Target, the nickel-type superoxide dismutase maturation protease from Actinomycetes (possibly a single domain of it): MKLRTSGFSRAKVEGLSMIPTLAPDETVLIRWGSQVCIGQVVVALRPDRPESLIVKRLIRGTDQGWWLEGDNPGASDDSRTFGPVPSQCIVGRVVLRLSRKGIHRIA

Starting design, a 68-residue minibinder: EEKSKFSVRQVSPDETIYTIEEDNERLEITVKGGKVYVEKTDKDGKISSVSFDSYEEFINNQGKFFEQ

Folding the sequences together gives this model.
Amino acid sequence: MKLRTSGFSRAKVEGLSMIPTLAPDETVLIRWGSQVCIGQVVVALRPDRPESLIVKRLIRGTDQGWWLEGDNPGASDDSRTFGPVPSQCIVGRVVLRLSRKGIHRIA
Amino acid sequence: EEKSKFSVRQVSPDETIYTIEEDNERLEITVKGGKVYVEKTDKDGKISSVSFDSYEEFINNQGKFFEQ
Repeated sequence: MKLRTSGFSRAKVEGLSMIPTLAPDETVLIRWGSQVCIGQVVVALRPDRPESLIVKRLIRGTDQGWWLEGDNPGASDDSRTFGPVPSQCIVGRVVLRLSRKGIHRIA
Repeated sequence: EEKSKFSVRQVSPDETIYTIEEDNERLEITVKGGKVYVEKTDKDGKISSVSFDSYEEFINNQGKFFEQ
């Protein structure tokens, strides 16, 4: 399936891996595109299962790609398990939380 | 390096406008009177819009690719 390469989408982010940054099943606004910076919460294709999308924080660069970690290490399957993520697997970033309490920038 | 601009403007106690703009694309989300209005301007300058009857509908109605 071809993903969007630009624009914005709302999406529900499932799971616990980004607590406390995102609540379980929180709705977010995604900005599609591969341009990302260290510290951002990014959307990526999981390299060992490229049909699966993940949402993790971009921690650092490596010569093999980006090192991604969930903000909740006890519930996150991320680069600590599957290694760095190639830059072509980065498809977007989370820019806003669309929570019941209102709309907030992602921390 | 300045990649995106995010702003919040509270026009009144009942109207708040959230704007995010990056790479000549713009999204404006207006929360007013319990309703939500979304205006998108794409890279070509084409404008599209959608509205939601409530904030709850806006945050829960994500008819998007994740719902495959």

The site lay mostly on the target's strands. It combined hydrophobic side chains, including F8, L29, V95, L96, L98 and I103, with many arginines, among them R4, R10, R31, R93 and R100. In the starting design, the binder's strands laid F6, Y18, I20, L27 and I29 against the hydrophobic surface, and its helix added Y55, F58 and I59. Acidic residues in a binder loop paired with the target's R31 and R93, and a C-terminal tail followed the helix.

All structures and binding effects described here were predicted by computation, and none was measured. Each candidate carried one edit and was compared with the parent sequence, meaning the best design up to that point.

The first candidate, Q68→L, ranked level with the starting design. The glutamine at the tip of the binder's tail had made no steady contact, whereas leucine rested on the target's E14 and G15. A charged residue and a glycine offer little shelter to a hydrophobic side chain, which may be why the contact brought no benefit. The edit was not kept.

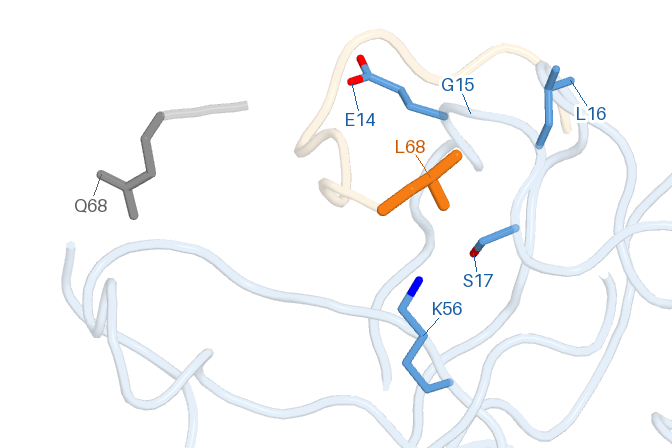
Q68→L near target E14, G15 and S17, with the old binder laid onto the new pose; in all close-ups the old side chain is gray, the new one orange and the target's residues blue. The close-ups each come from a single predicted structure, whose polar contacts are dashed; the description keeps to bonds found in a majority of the models.

With E22→D, predicted binding was improved. The binder's loop glutamate had formed a salt bridge with the target's R93, and the aspartate paired with both R93 and R31. Nearby, binder D23 gave up its own bridge to R31, and binder K43 no longer lay close to that like charge. The shorter side chain plausibly placed its carboxylate where the arginines could share it. This candidate became the parent sequence.

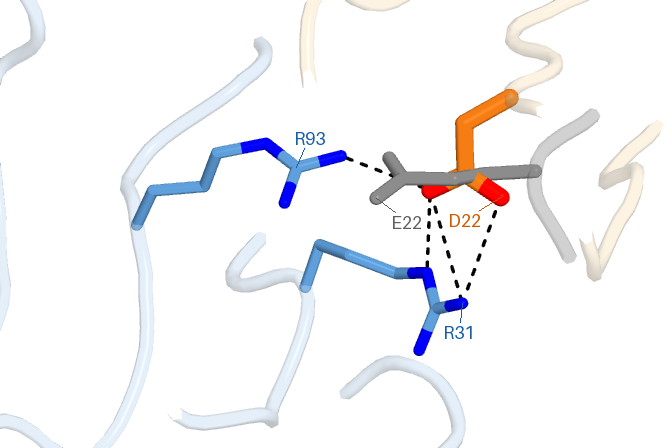
E22→D with target R31 and R93.

F6→V left predicted binding unchanged. On the binder's first strand, phenylalanine had lain against the target's L96, I103 and R105, while the smaller valine only grazed that area. The bridge from binder D22 to target R93 also disappeared. The contacts do not explain why these losses cost so little, but the ring was apparently dispensable. The parent sequence retained F6.

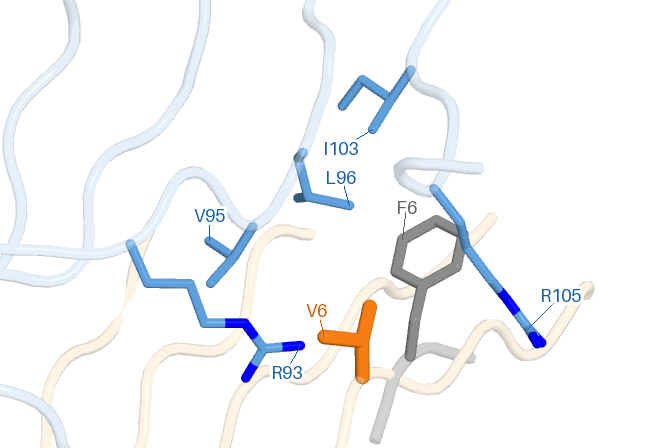
F6→V with target R93, V95, L96, I103 and R105.

The candidate carrying N61→Y ranked far lower and was discarded. Both asparagine and tyrosine touched the target's R10, so the contacts did not account for the drop. Position 61 lies in the loop just after the binder's helix, and one possibility is that a bulky ring was hard to accommodate there.

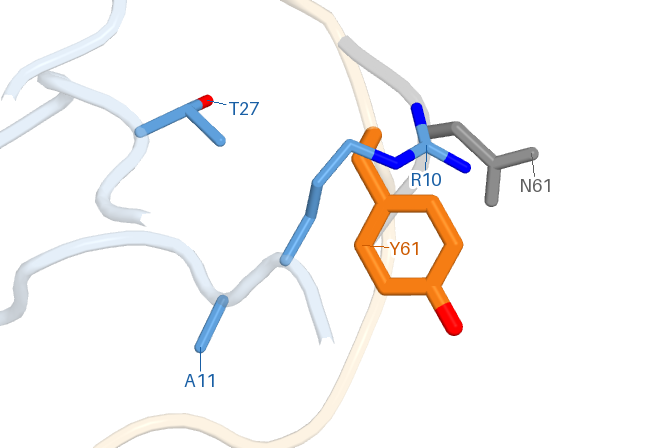
N61→Y with target R10, A11 and T27.

K64→D made no difference to the ranking. The lysine in the binder's tail had leaned on target L53. In a shifted pose, the aspartate formed a salt bridge with target R4 and a hydrogen bond with S9, but binder D22 lost its bridge to R93. An acid suits this arginine-rich surface, yet the gain may have been offset by the loss, and the edit was set aside.

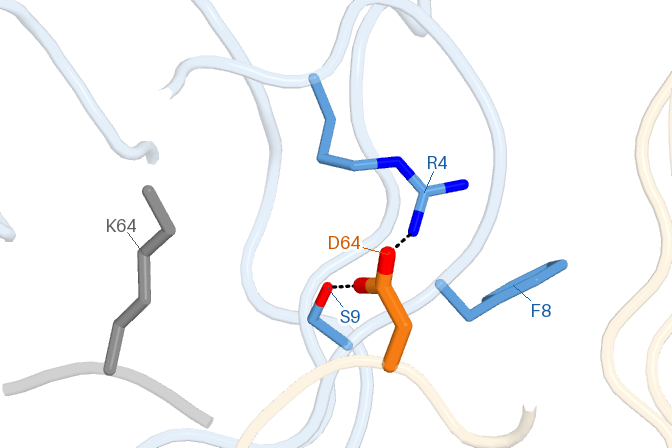
K64→D with target R4, F8 and S9, the old binder laid onto the new pose.

Q68→L was then tried on the parent sequence containing D22, and it ranked higher. In this parent, the glutamine had hydrogen-bonded to the target's E14 and S17. With leucine the tail lay elsewhere, and the backbone of residue 68 bonded to target R4 and to the backbone of F8. Binder F65 moved from the target's K12 and E14 to its M1 and W32. Because the leucine's new bonds used its main chain, the benefit probably came from repositioning the tail. The same edit had been neutral earlier, so its value appeared to depend on the rest of the design. It was carried forward with D22.

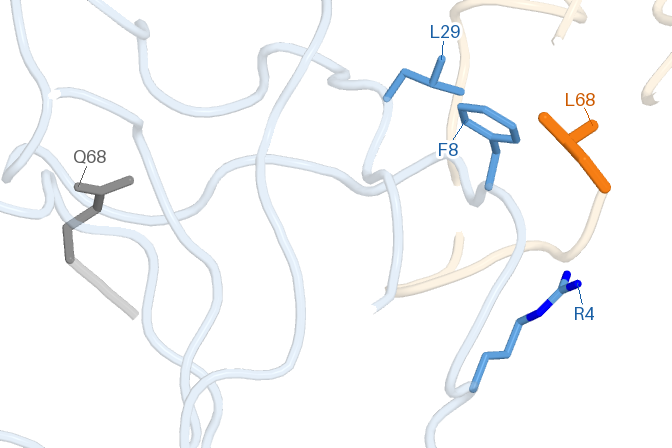
Q68→L with target R4, F8 and L29, the old binder laid onto the new pose.

Predicted binding was reduced by I20→L. From the binder's second strand, isoleucine had reached the target's F8, V95 and L96, but leucine held only V95. Binder L27 also lost contact with target L29. Isoleucine branches next to the backbone and suits a strand, whereas leucine carries its bulk farther out, so this patch seemed sensitive to shape as well as hydrophobicity. I20 was retained.

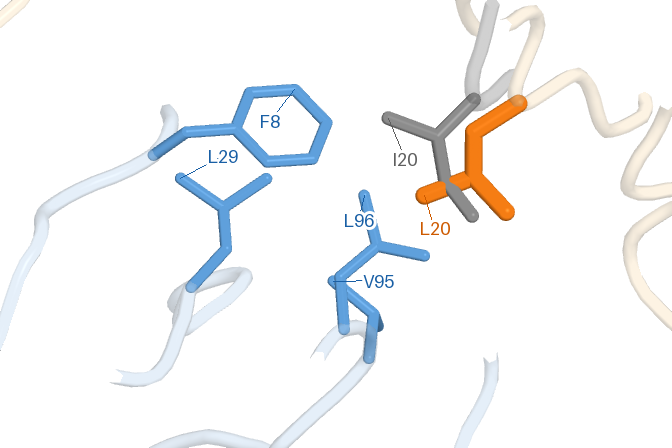
I20→L with target F8, L29, V95 and L96.

For K64→Q, the ranking was essentially unchanged. In the current parent sequence the lysine only brushed the target around R10, A11 and K12, and glutamine did no more. Positive, negative and neutral side chains had now fared alike at this tail position, suggesting that it contributed little. The lysine stayed.

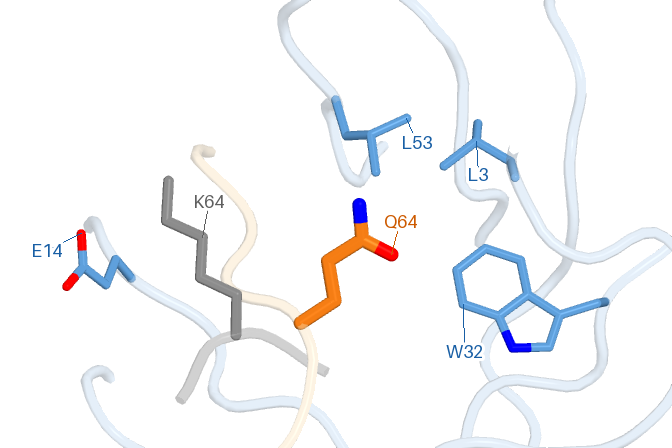
K64→Q with target L3, E14, W32 and L53.

L27→I ranked lower than the parent sequence. Either side chain, on the binder's third strand, sat against the target's F8 and L29. The losses came elsewhere: binder F6 and I29 parted from target I103, and binder S4 lost its hydrogen bond to R93. The altered branching may have disturbed how the binder's sheet settled onto the target, and the edit was rejected. Since the reverse exchange had been unfavorable at position 20, neither isomer was preferable everywhere.

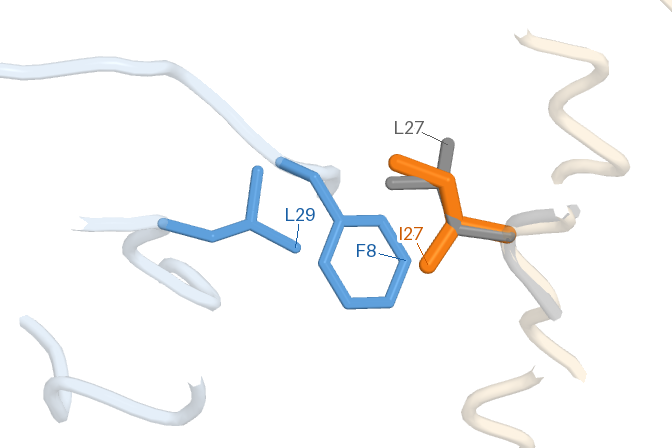
L27→I with target F8 and L29.

The edit N60→S had no appreciable effect on predicted binding. The asparagine just beyond the binder's helix had no lasting target contact, and serine only skimmed the target's R10. Exchanging small polar residues at the margin of the interface gave little to gain or lose, and the parent sequence stood.

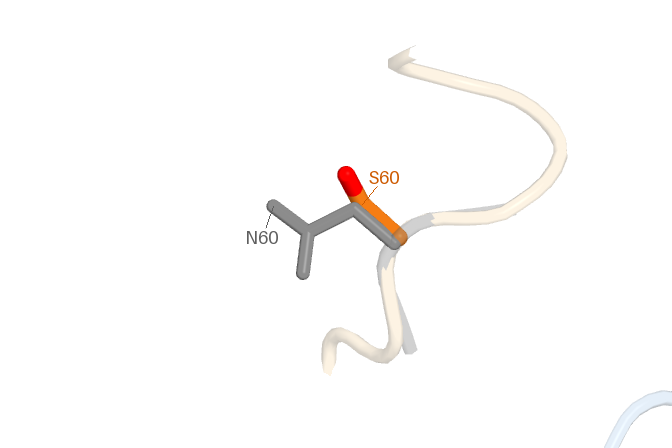
N60→S, with no target residue close enough to be drawn.

When I29→D was introduced, predicted binding was reduced. The isoleucine on the binder's third strand had rested on target I103. Aspartate still touched I103 and gained a salt bridge to target R10, but the pose shifted. Binder S4 and D22 lost their bonds to target R93, and binder E25 lost its bond to the backbone of G7. A charge beside hydrophobic surface is costly to strip of water, and the new bridge apparently did not repay that cost and the rearrangement. The edit was dropped.

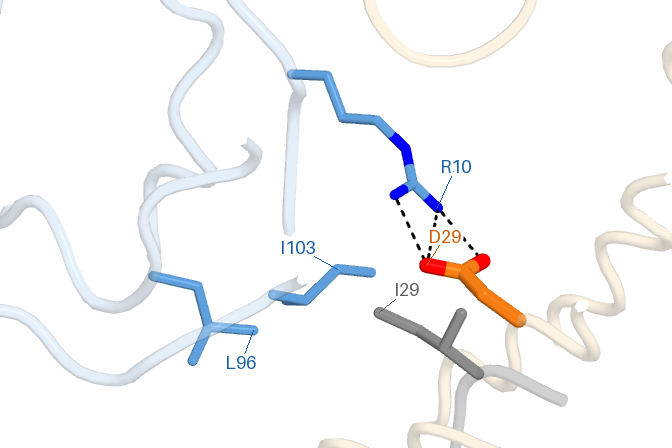
I29→D with target R10, L96 and I103.

I59→N gave a candidate that ranked lower. The isoleucine in the binder's helix had nestled against the target's L98, S99 and R100. Asparagine preserved the main-chain bond to target T27 and added hydrogen bonds to T27 and the backbone of S99, but gave up that packing. Binder F6, I20 and I29 also lost hydrophobic contacts. The added polar bonds were presumably a poor trade for nonpolar burial, and I59 remained.

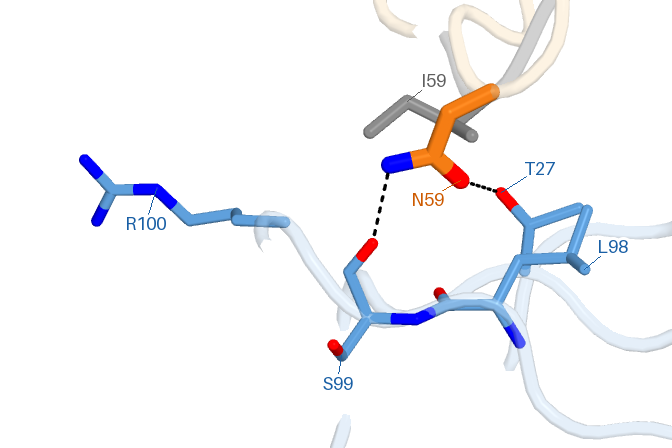
I59→N with target T27, L98, S99 and R100.

With F52→W, the ranking held steady. Both rings, on the binder's fifth strand, lay against the target's R10, in keeping with the tendency of aromatic faces to pack on arginine. The larger ring found no additional partner, and the edit was not adopted.

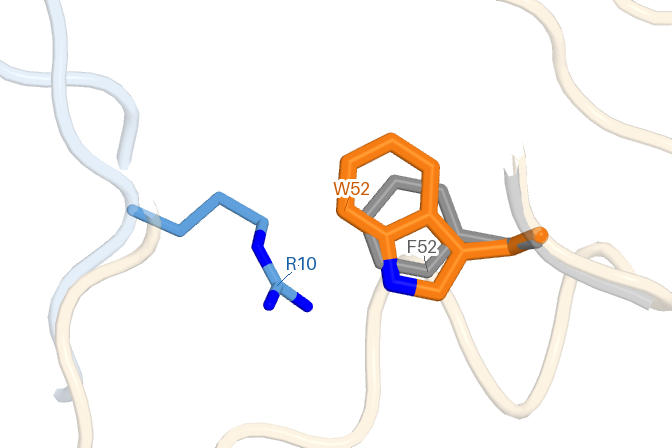
F52→W with target R10.

The candidate with F58→Y ranked higher. Like phenylalanine, tyrosine at this position in the binder's helix packed against the target's R10 and L98 and bonded to R10 through its backbone. No bond from the new hydroxyl was evident, and binder E56 lost its salt bridge to target R100, so the contacts did not explain the improvement. A more polar ring may simply suit the boundary between an arginine and a leucine. The edit joined D22 and L68 in the parent sequence.

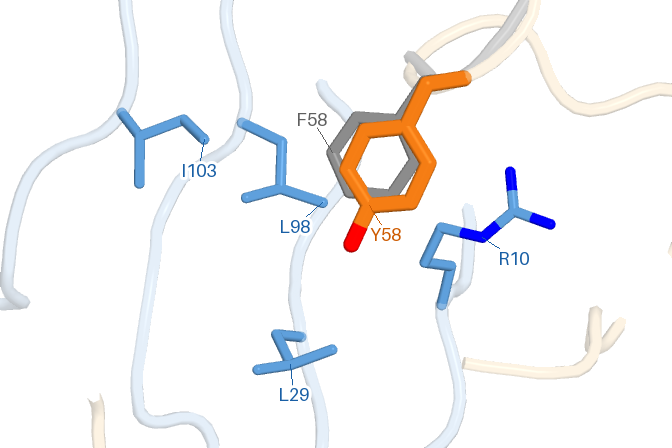
F58→Y with target R10, L29, L98 and I103.

After E67→K, predicted binding was unchanged. The glutamate in the binder's tail had bonded to target R10 through its backbone, whereas lysine lay against target E14. Binder F65 exchanged the target's I30, W32 and L53 for R10, K12 and T27. The tail seemed able to adopt several arrangements of similar merit, and E67 was kept.

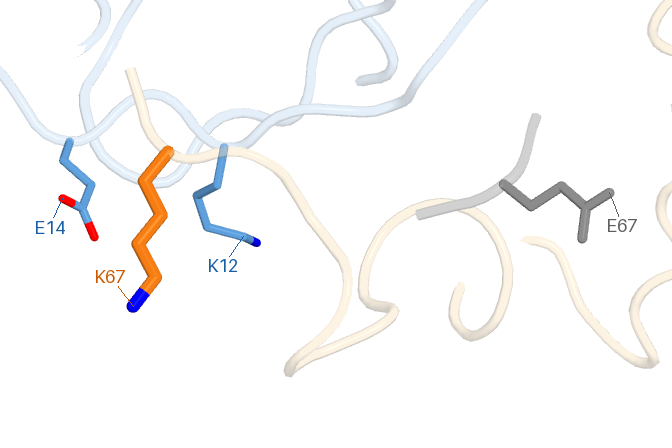
E67→K with target K12 and E14, the old binder laid onto the new pose.

E2→F ranked neither higher nor lower. Near the binder's N-terminus, glutamate had made only glancing contacts. Phenylalanine settled against the target's Q35 and V36 and bonded to target Q40 through its backbone. Such contacts, made by a probably mobile chain end, seemed to add little, and the edit was not retained.

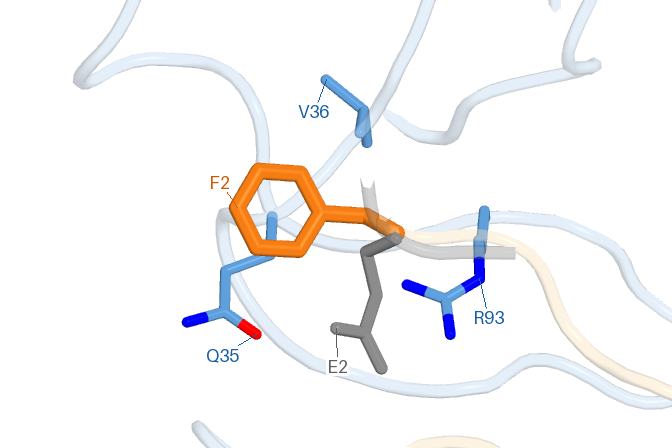
E2→F with target Q35, V36 and R93.

The best design overall carried E22→D + F58→Y + Q68→L. It ranked far higher than the starting design, and its interface was predicted with confidence.

Final sequence: EEKSKFSVRQVSPDETIYTIEDDNERLEITVKGGKVYVEKTDKDGKISSVSFDSYEEYINNQGKFFEL

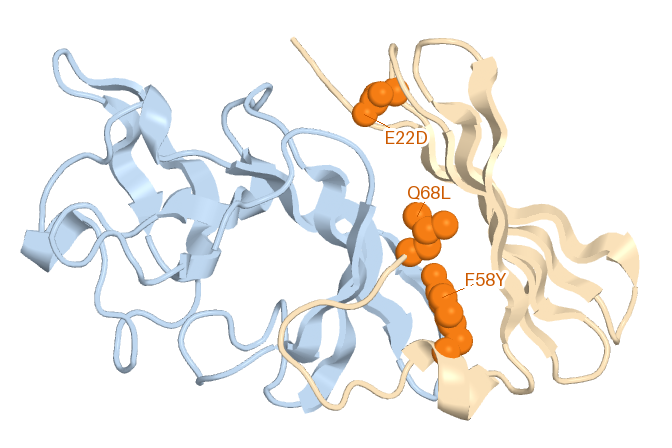
The final complex, with the target pale blue, the binder pale orange and the side chains that differ from the start shown as orange spheres.

For this target, the predictions favored a closely fitted hydrophobic center with acids at its edge. On the binder's strands, that meant isoleucine at 20 against target F8, V95 and L96, leucine at 27 against target F8 and L29, and isoleucine at 29 against target I103. In the helix, they favored isoleucine at 59 against target L98 and tyrosine at 58 between target R10 and L98. Binder Y55, never varied, bonded to the backbone of target S99 and G102. At the edge, aspartate was preferred to glutamate at 22, where it bridged target R31 and R93. Leucine at 68 was favored once D22 was present, and in the final model the tail's backbone bonded to target R10.

Binder positions 2, 6, 52, 60, 64 and 67 tolerated the edits tried without gaining from them. The predictions argued against exchanging isoleucine and leucine at 20 or 27, against tyrosine at 61, and against a charged or polar side chain at 29 or 59, even one that formed a new salt bridge or hydrogen bond.